The target was an AraC family transcriptional regulator from Stenotrophomonas, and the sequence used may cover just one domain of it. The site of interest lay toward its N-terminus, in a mostly helical, leucine-rich region.

Target sequence: MQTLHHLQPLAARLHRDPVVSAVLTALWCSTQADACLPGFLEHGAQVLLHRLRQLAGQPREARGTTSALSARRLRQLEAYIDAQHGRALTVPQLAAAVQMETATFSRALRAATGLPPYAFLTQRRMHWARTELAQGRRVTDVALASGYASPSKFSAAFRRVLGCSPSAWIAQSRTR

The starting binder, a 77-residue miniprotein with three helices: DDFFSDTLKEVEEKEKSDDKKNSKKDFLRFLFKAFDMFRKGRKAIQQSDDPDERKEGEEEQQSDFLKIFLRILLRYS

Predicted structure:
């Protein structure tokens, strides 16, 4: 089975598909329910599978296009984020860094990466943080440089993005 | 350390198996496991007293929900 990263262009298309969006939203909303509804989940999943097969059989569209954020602008965004350690960055600031209006930027970034802007920023910073922690920098220093005033919020975000705590990552990287 | 990481690891291990005859049973099992994981995670986030933490947690959980569900769906489609 192939890895998920070559599926990212399809994932971006799926966010905009009305059937996929509606069913995923319904499933997401149902996670707040008091009871698990296995029949609802099973039928929702079957609708999604059917829709995925329909979409796989369709010609690719240049939809969403204002166009996906270009490779050049994506590199520019990444360089901007990497240069701004320790700063709280906002979505308007990210858009300005690539000379785009905020709403257009948000759609273009999602089309290119499958992520909303704040999630993209967080993911970029957590991957950077992982590298810095492996190099021996202190957790509190890396948290501040990642834009977190609270080490506990940094640790929660690190765990959500990278799948382990900062402490576990450090211990793992040192035993190698 | 967290159940999200454990679920992704299990899905990755099944991706290596290539056992196509078991795919619908595995699909439903992983789908229910992922759904229950997100139900519990959202419930925990909603217990926070900090509105900014709730919003950040909700957005991150929703993004992870999409990634995991799409991975399961595409593996077994």
């Amino acid at each position: 089975m192939q890895t998920l990263h070559h599926l990212q262009p399809l994932a971006a298309r799926l966010h905009r598909d009305p059937v996929v969006s509606a069913v995923l939203t319904a499933l997401w909303c149902s996670t707040q329910a008091d009871a698990c509804l296995p029949g609802f989940l099973e039928h929702g999943a079957q609708v999604l599978l059917h829709r995925l097969r329909q979409l796989a059989g369709q010609p690719r569209e240049a939809r969403g296009t204002t166009s996906a954020l270009s490779a050049r602008r994506l590199r520019q965004l990444e360089a901007y984020i990497d240069a701004q350690h320790g700063r709280a960055l906002t979505v308007p600031q990210l858009a300005a860094a690539v000379q785009m209006e905020t709403a257009t930027f948000s759609r273009a970034l999602r089309a290119a990466t499958g992520l909303p802007p704040y999630a993209f920023l967080t993911q970029r910073r957590m991957h950077w943080a992982r590298t810095e922690l492996a190099q021996g920098r202190r957790v509190t220093d890396v948290a501040l440089a990642s834009g977190y005033a609270s080490p506990s919020k940094f640790s929660a975000a690190f765990r959500r993005v990278l799948g382990c705590s900062p402490s576990a990552w450090i211990a793992q990287s040192r035993t190698r | 350390d967290d159940f999200f990481s454990d679920t992704l690891k299990e899905v990755e291990e099944k991706e290596k198996s290539d056992d196509k005859k078991n795919s619908k049973k595995d699909f439903l099992r992983f789908l229910f496991k992922a759904f229950d994981m997100f139900r519990k995670g959202r419930k925990a986030i909603q217990q926070s007293d900090d509105p900014d933490e709730r919003k950040e947690g909700e957005e991150e959980q929703q993004s992870d929900f999409l990634k995991i569900f799409l991975r399961i769906l595409l593996r077994y489609s």

All structures and binding outcomes here were computed, and none was measured. The starting design, which the model could not place reliably on the target, served as the first running best.

### Round 1

The binder took three mutations: F to I at position 27, F to M at position 65 and R to V at position 71. Predicted affinity decreased. Neither version docked convincingly, so contacts could not explain the drop.

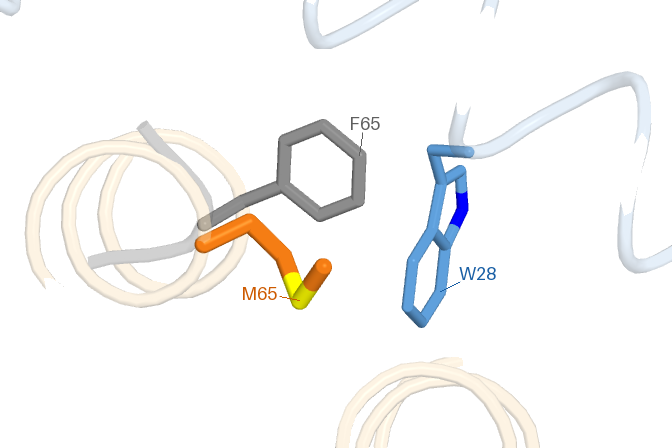
F to M at position 65 near target W28, with the old binder overlaid on the new pose, the old side chain gray, the new one orange and target residues blue. Throughout, dashed lines are the polar contacts of just the one model drawn; the description keeps to bonds found in a majority of the models.

### Round 2

Changing E to F at position 15, in the binder's first helix, left predicted binding about the same. Swapping a charge for an aromatic ring produced no trustworthy pose, and the mutation was not kept.

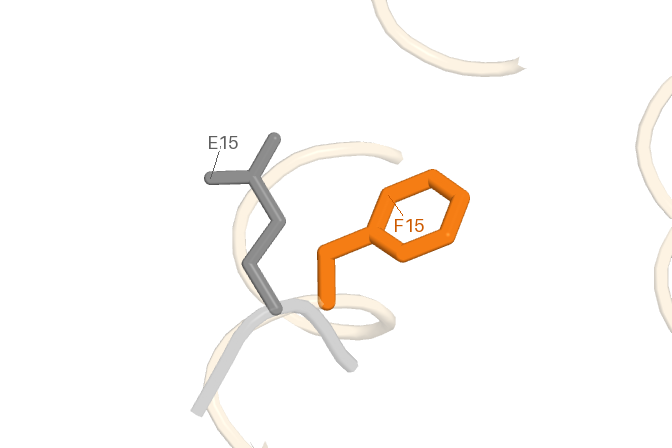
E to F at position 15, with the old binder overlaid on the new pose and no target residue close enough to draw.

### Round 3

With E to L at position 59, F to W at position 65 and K to Y at position 67, the binder came out behind in the prediction. Its third helix lost charges and gained bulk, yet its placement remained uncertain.

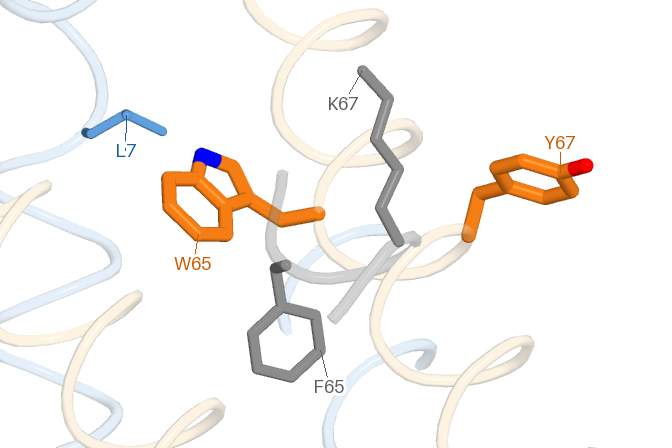
F to W at position 65 and K to Y at position 67, with target L7 and the old binder overlaid on the new pose.

### Round 4

Pairing E to I at position 60 with F to Y at position 65 was predicted to impair binding. Both sat in the third helix, and there was no dependable interface to show which mattered.

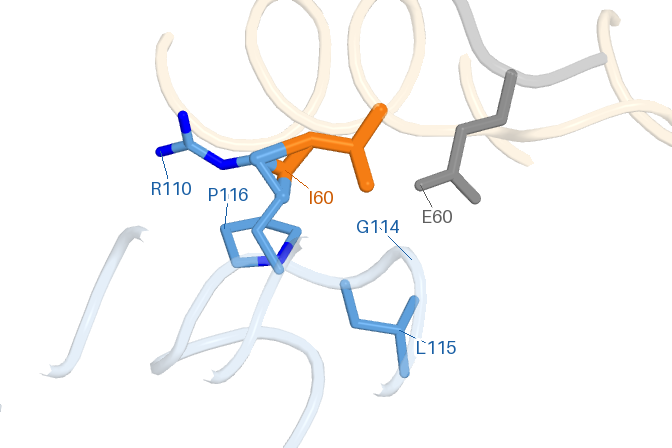
E to I at position 60 near target R110, G114, L115 and P116, with the old binder overlaid on the new pose.

### Round 5

Q to M at position 62 and R to I at position 75 together made no real difference to the prediction. These greasier side chains on the third helix did not settle the pose, and the starting design stayed.

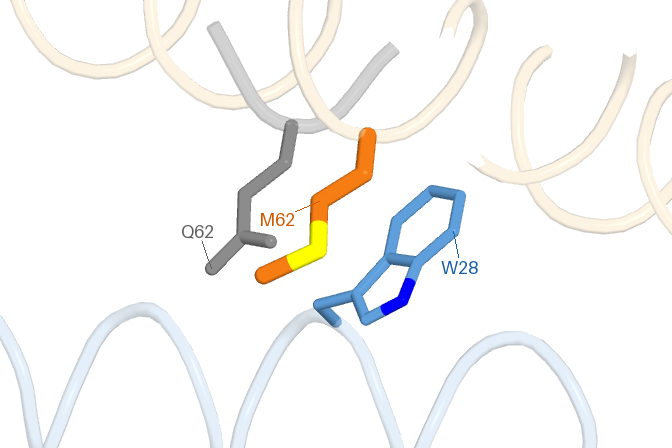
Q to M at position 62, beside target W28.

### Round 6

After F to M at position 38, the binder was less likely to bind, by the model. A rigid ring in the second helix became a flexible chain, but no reliable contacts were available to explain the cost.

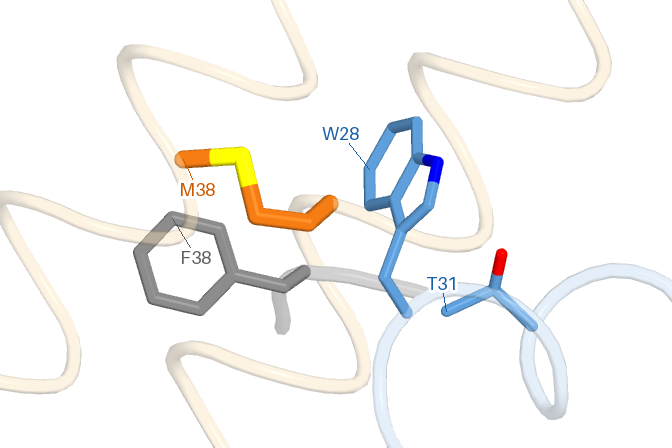
F to M at position 38, with target W28 and T31.

### Round 7

R to A at position 75 came out level with the running best. Losing this long, charged side chain near the binder's C-terminus mattered little while docking was unresolved, and the mutation was set aside.

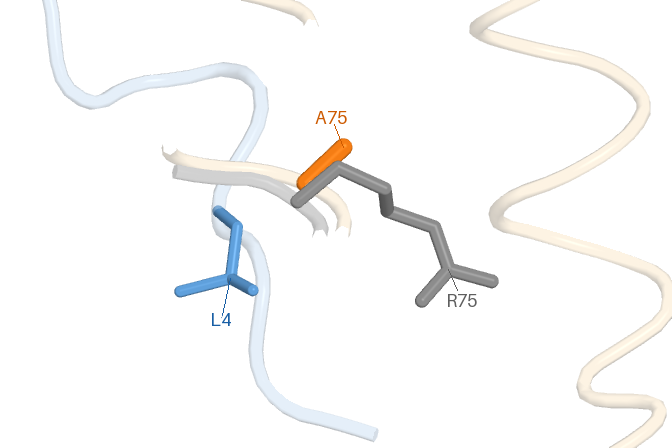
R to A at position 75 near target L4, with the old binder overlaid on the new pose.

### Round 8

Replacing R with N at position 39 gave a design inferior by the score. N is shorter and favors helices less than R, which may have hurt the second helix, though there was no firm pose to check against.

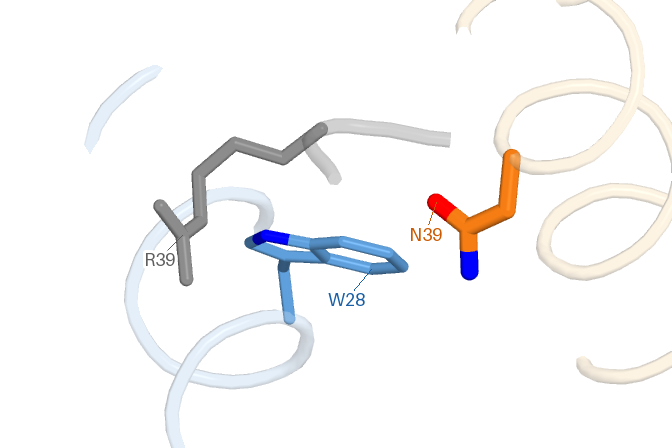
R to N at position 39 near target W28, with the old binder overlaid on the new pose.

### Round 9

This round combined L to G at position 31, R to K at position 42 and L to M at position 73, and predicted affinity fell. Glycine tends to destabilize helices, but with simultaneous changes and uncertain docking it was only a suspect.

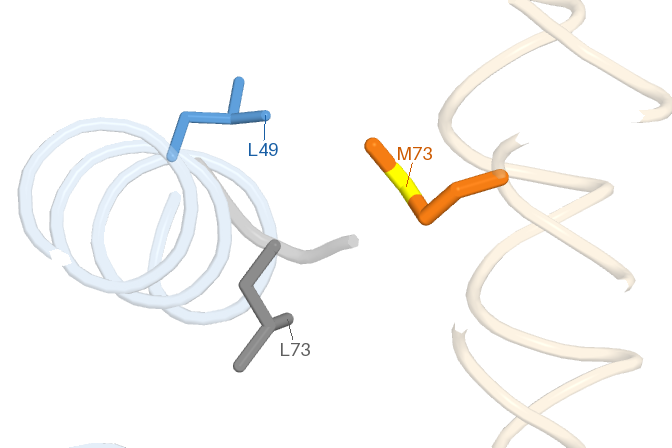
L to M at position 73 near target L49, with the old binder overlaid on the new pose.

### Round 10

On its own, F to Y at position 65 was predicted to weaken binding. The only addition was a hydroxyl, suggesting that this position preferred a wholly nonpolar ring, although no credible pose showed why.

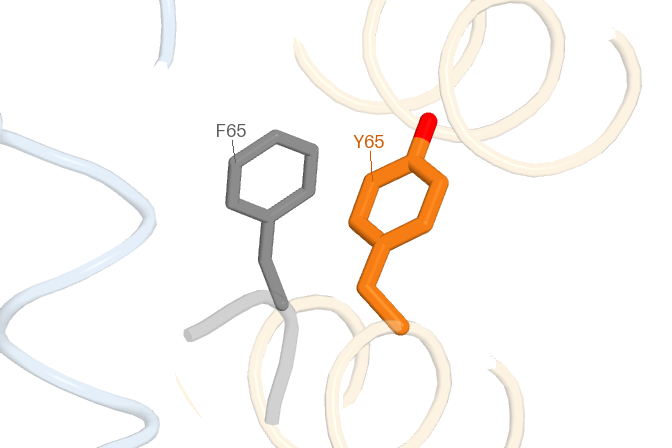
F to Y at position 65, with the old binder overlaid on the new pose and no target residue within drawing range.

### Round 11

S to L at position 5 plus F to I at position 65 finished behind in the prediction, again without interpretable contacts. Every variant lacking binder F65 had now lost ground, though only the tyrosine had been tested alone.

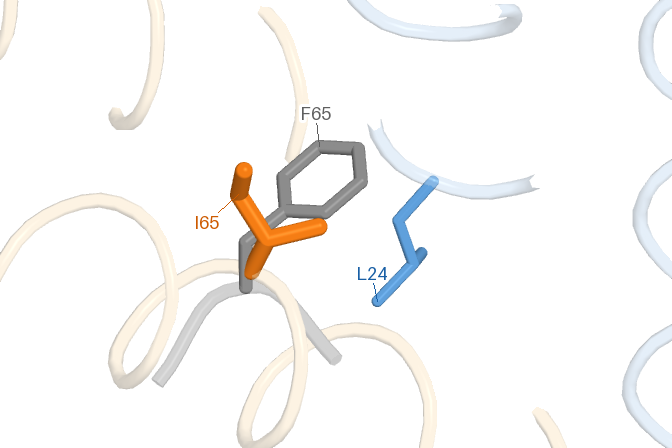
F to I at position 65 near target L24, with the old binder overlaid on the new pose.

### Round 12

With F to H at position 35, predicted affinity increased, and the model now placed the binder with confidence. Binder H35, in the second helix, hydrogen-bonded to target S30 and packed against target S30, T31, C36 and L41.

Histidine keeps a flat ring but adds nitrogens that can hydrogen-bond. That plausibly suited a patch mixing hydroxyl groups with nonpolar side chains and helped fix one orientation. This design became the running best.

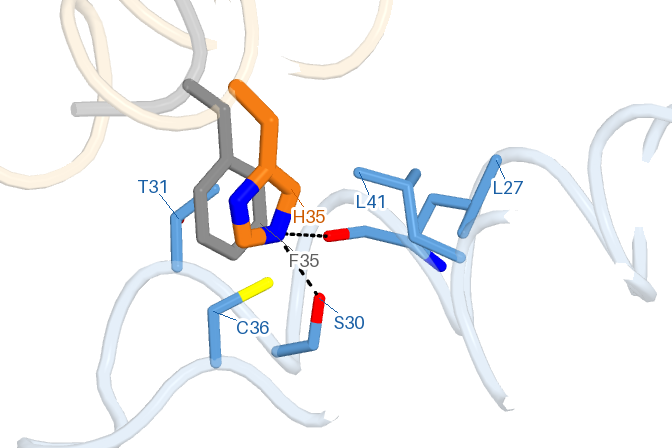
F to H at position 35, among target L27, S30, T31, C36 and L41.

### Round 13

Mutating L to Q at position 66 was predicted to improve binding. Binder L66, in the third helix, had rested against target H15 and L24, whereas the glutamine only grazed H15.

Losing contact did not explain the gain. Possibly this partly polar spot favored a flexible side chain with a polar tip over a branched hydrophobe. The mutation was carried forward.

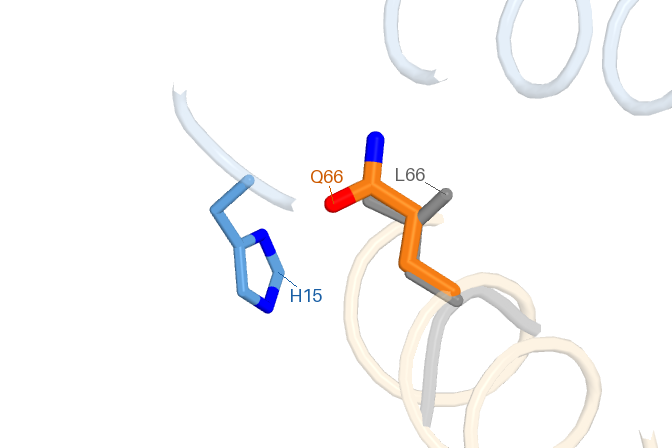
L to Q at position 66, next to target H15.

### Round 14

Next came F to M at position 27, F to R at position 32 and F to L at position 69, which together came out ahead in the prediction. Binder M27 kept the phenylalanine's contact with target L49. Binder R32 stayed against target L41 but gave up target P38, and position 69 went from touching target L27 and L41 to touching L24 and L27.

The pose shifted too. Binder F38 reached target W28 and binder F65 reached target T31, while binder H35 left target C36. Removing rigid rings may have let the helices settle better, but no single mutation could be credited. All three were kept.

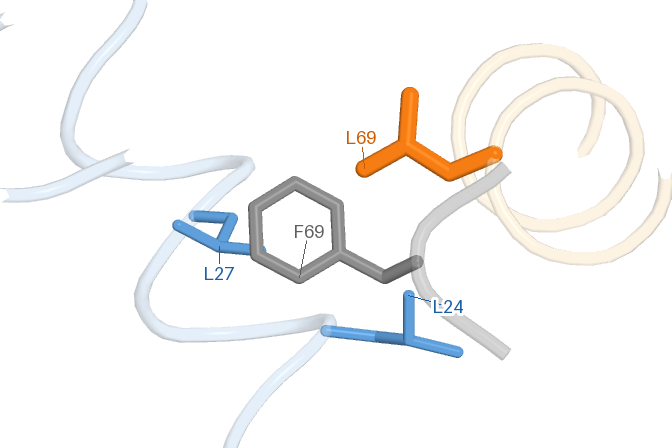
F to L at position 69, with target L24 and L27.

### Round 15

K to N at position 67 and R to L at position 71 made the design more likely to bind, by the model. Neither original residue had held a consistent target contact. Now binder N67 hydrogen-bonded to target Q8, and binder L71 lay against target L7 and Q8. An amide partner for glutamine and a hydrophobe beside leucine were both sensible matches, though their effects were not separated.

The binder moved again, bringing its V11 onto target L4, its D50 against target K153 and its E56 into a salt bridge with target R160. Both mutations joined the running best.

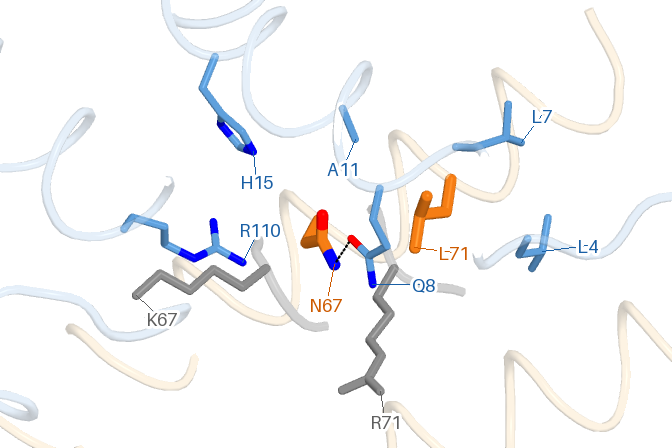
R to L at position 71 and K to N at position 67, with target L4, L7, Q8, A11, H15 and R110.

### Round 16

Predicted affinity was essentially unchanged by K to E at position 24. The lysine, in the second helix, had no lasting partner on the target. The glutamate hydrogen-bonded to target Q46, while binder D50 lost target K153. The new bond may have been worth little against competing water, or been offset by that loss. The mutation was dropped.

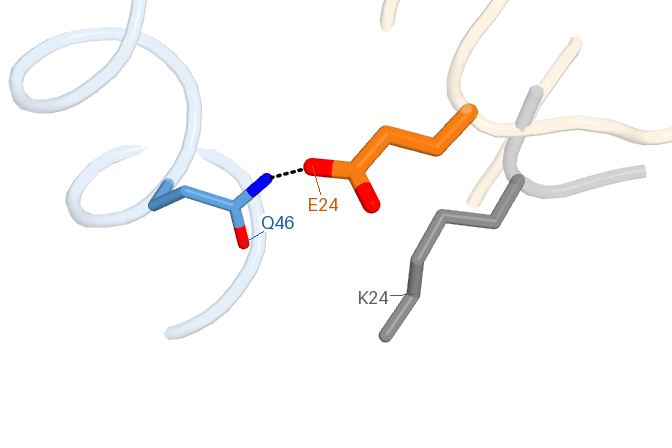
K to E at position 24, beside target Q46.

### Round 17

F to A at position 38 together with Q to K at position 66 proved superior by the score. Binder F38 had leaned on target W28, and the alanine sat against target T31 instead. Binder Q66, by then touching target H15 and L24, gave way to a lysine that lay along target L24 and T25 and hydrogen-bonded to T25. This fitted the idea that position 66 suited a flexible, polar-tipped chain.

Binder R42 also gained a hydrogen bond to target Q32, perhaps because alanine made room. Since methionine at position 38 had fared worse in the starting design, simply losing the ring was not a general recipe, and neither mutation here was tested alone. Binder D50, E56 and E59 lost their contacts with target K153, R160 and P116, respectively, suggesting those were dispensable. Both mutations were kept.

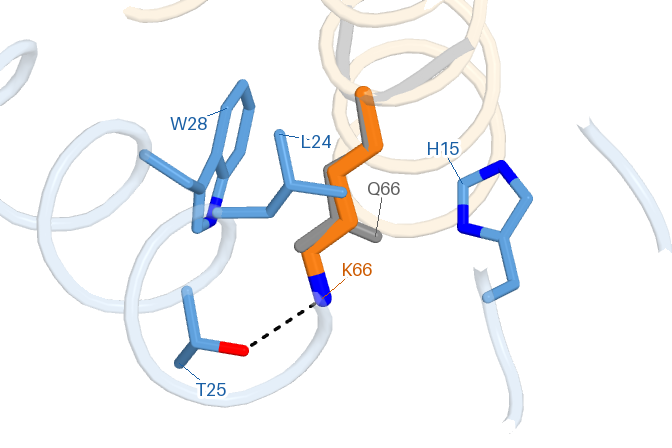
Q to K at position 66, with target H15, L24, T25 and W28.

### The resulting design

The round 17 design was the overall best, far ahead of the start in the prediction and with a confidently modelled interface. It carried the mutations from rounds 12, 14, 15 and 17, with lysine superseding the glutamine from round 13.

Final sequence: DDFFSDTLKEVEEKEKSDDKKNSKKDMLRFLRKAHDMARKGRKAIQQSDDPDERKEGEEEQQSDFKNILLLILLRYS

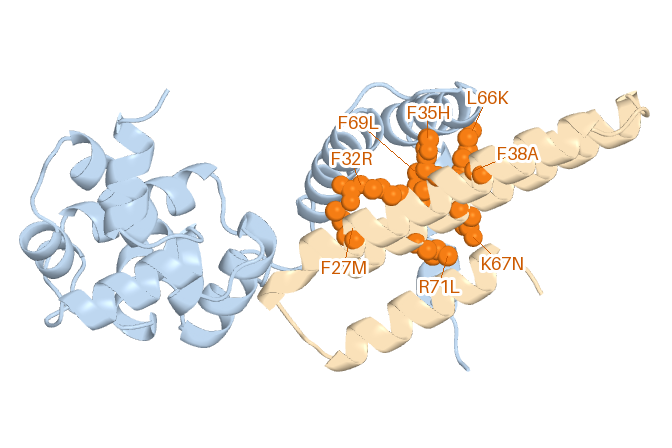
The final complex, with the target pale blue, the binder pale orange and side chains that differ from the start as orange spheres.

### What this target wants

The predictions favored a largely nonpolar third helix against the target's leucine-rich surface. Binder F65 covered target L27, W28 and T31, and binder L69, L70, L71, L73 and L74 spread over target L7, L10, A11, L14, V20, L24, L27, L48 and L49. Binder M27 added to the L49 contact, and the first helix met target L4 through L8, V11 and E12.

Around that core, the model favored well-placed polar groups: binder H35 for target S30, K66 for target T25 and N67 for target Q8. Binder R42 hydrogen-bonded to target T31, Q32 and the W28 backbone, with a small residue nearby at position 38, and binder R32 formed a salt bridge with target E42. Of these, only H35 was introduced on its own.

The predictions argued against leucine at position 66 and, on weaker evidence from before a pose emerged, against replacing binder F65 or R39. Adding hydrophobic residues indiscriminately brought no predicted benefit, and the favored design had fewer phenylalanines than the start.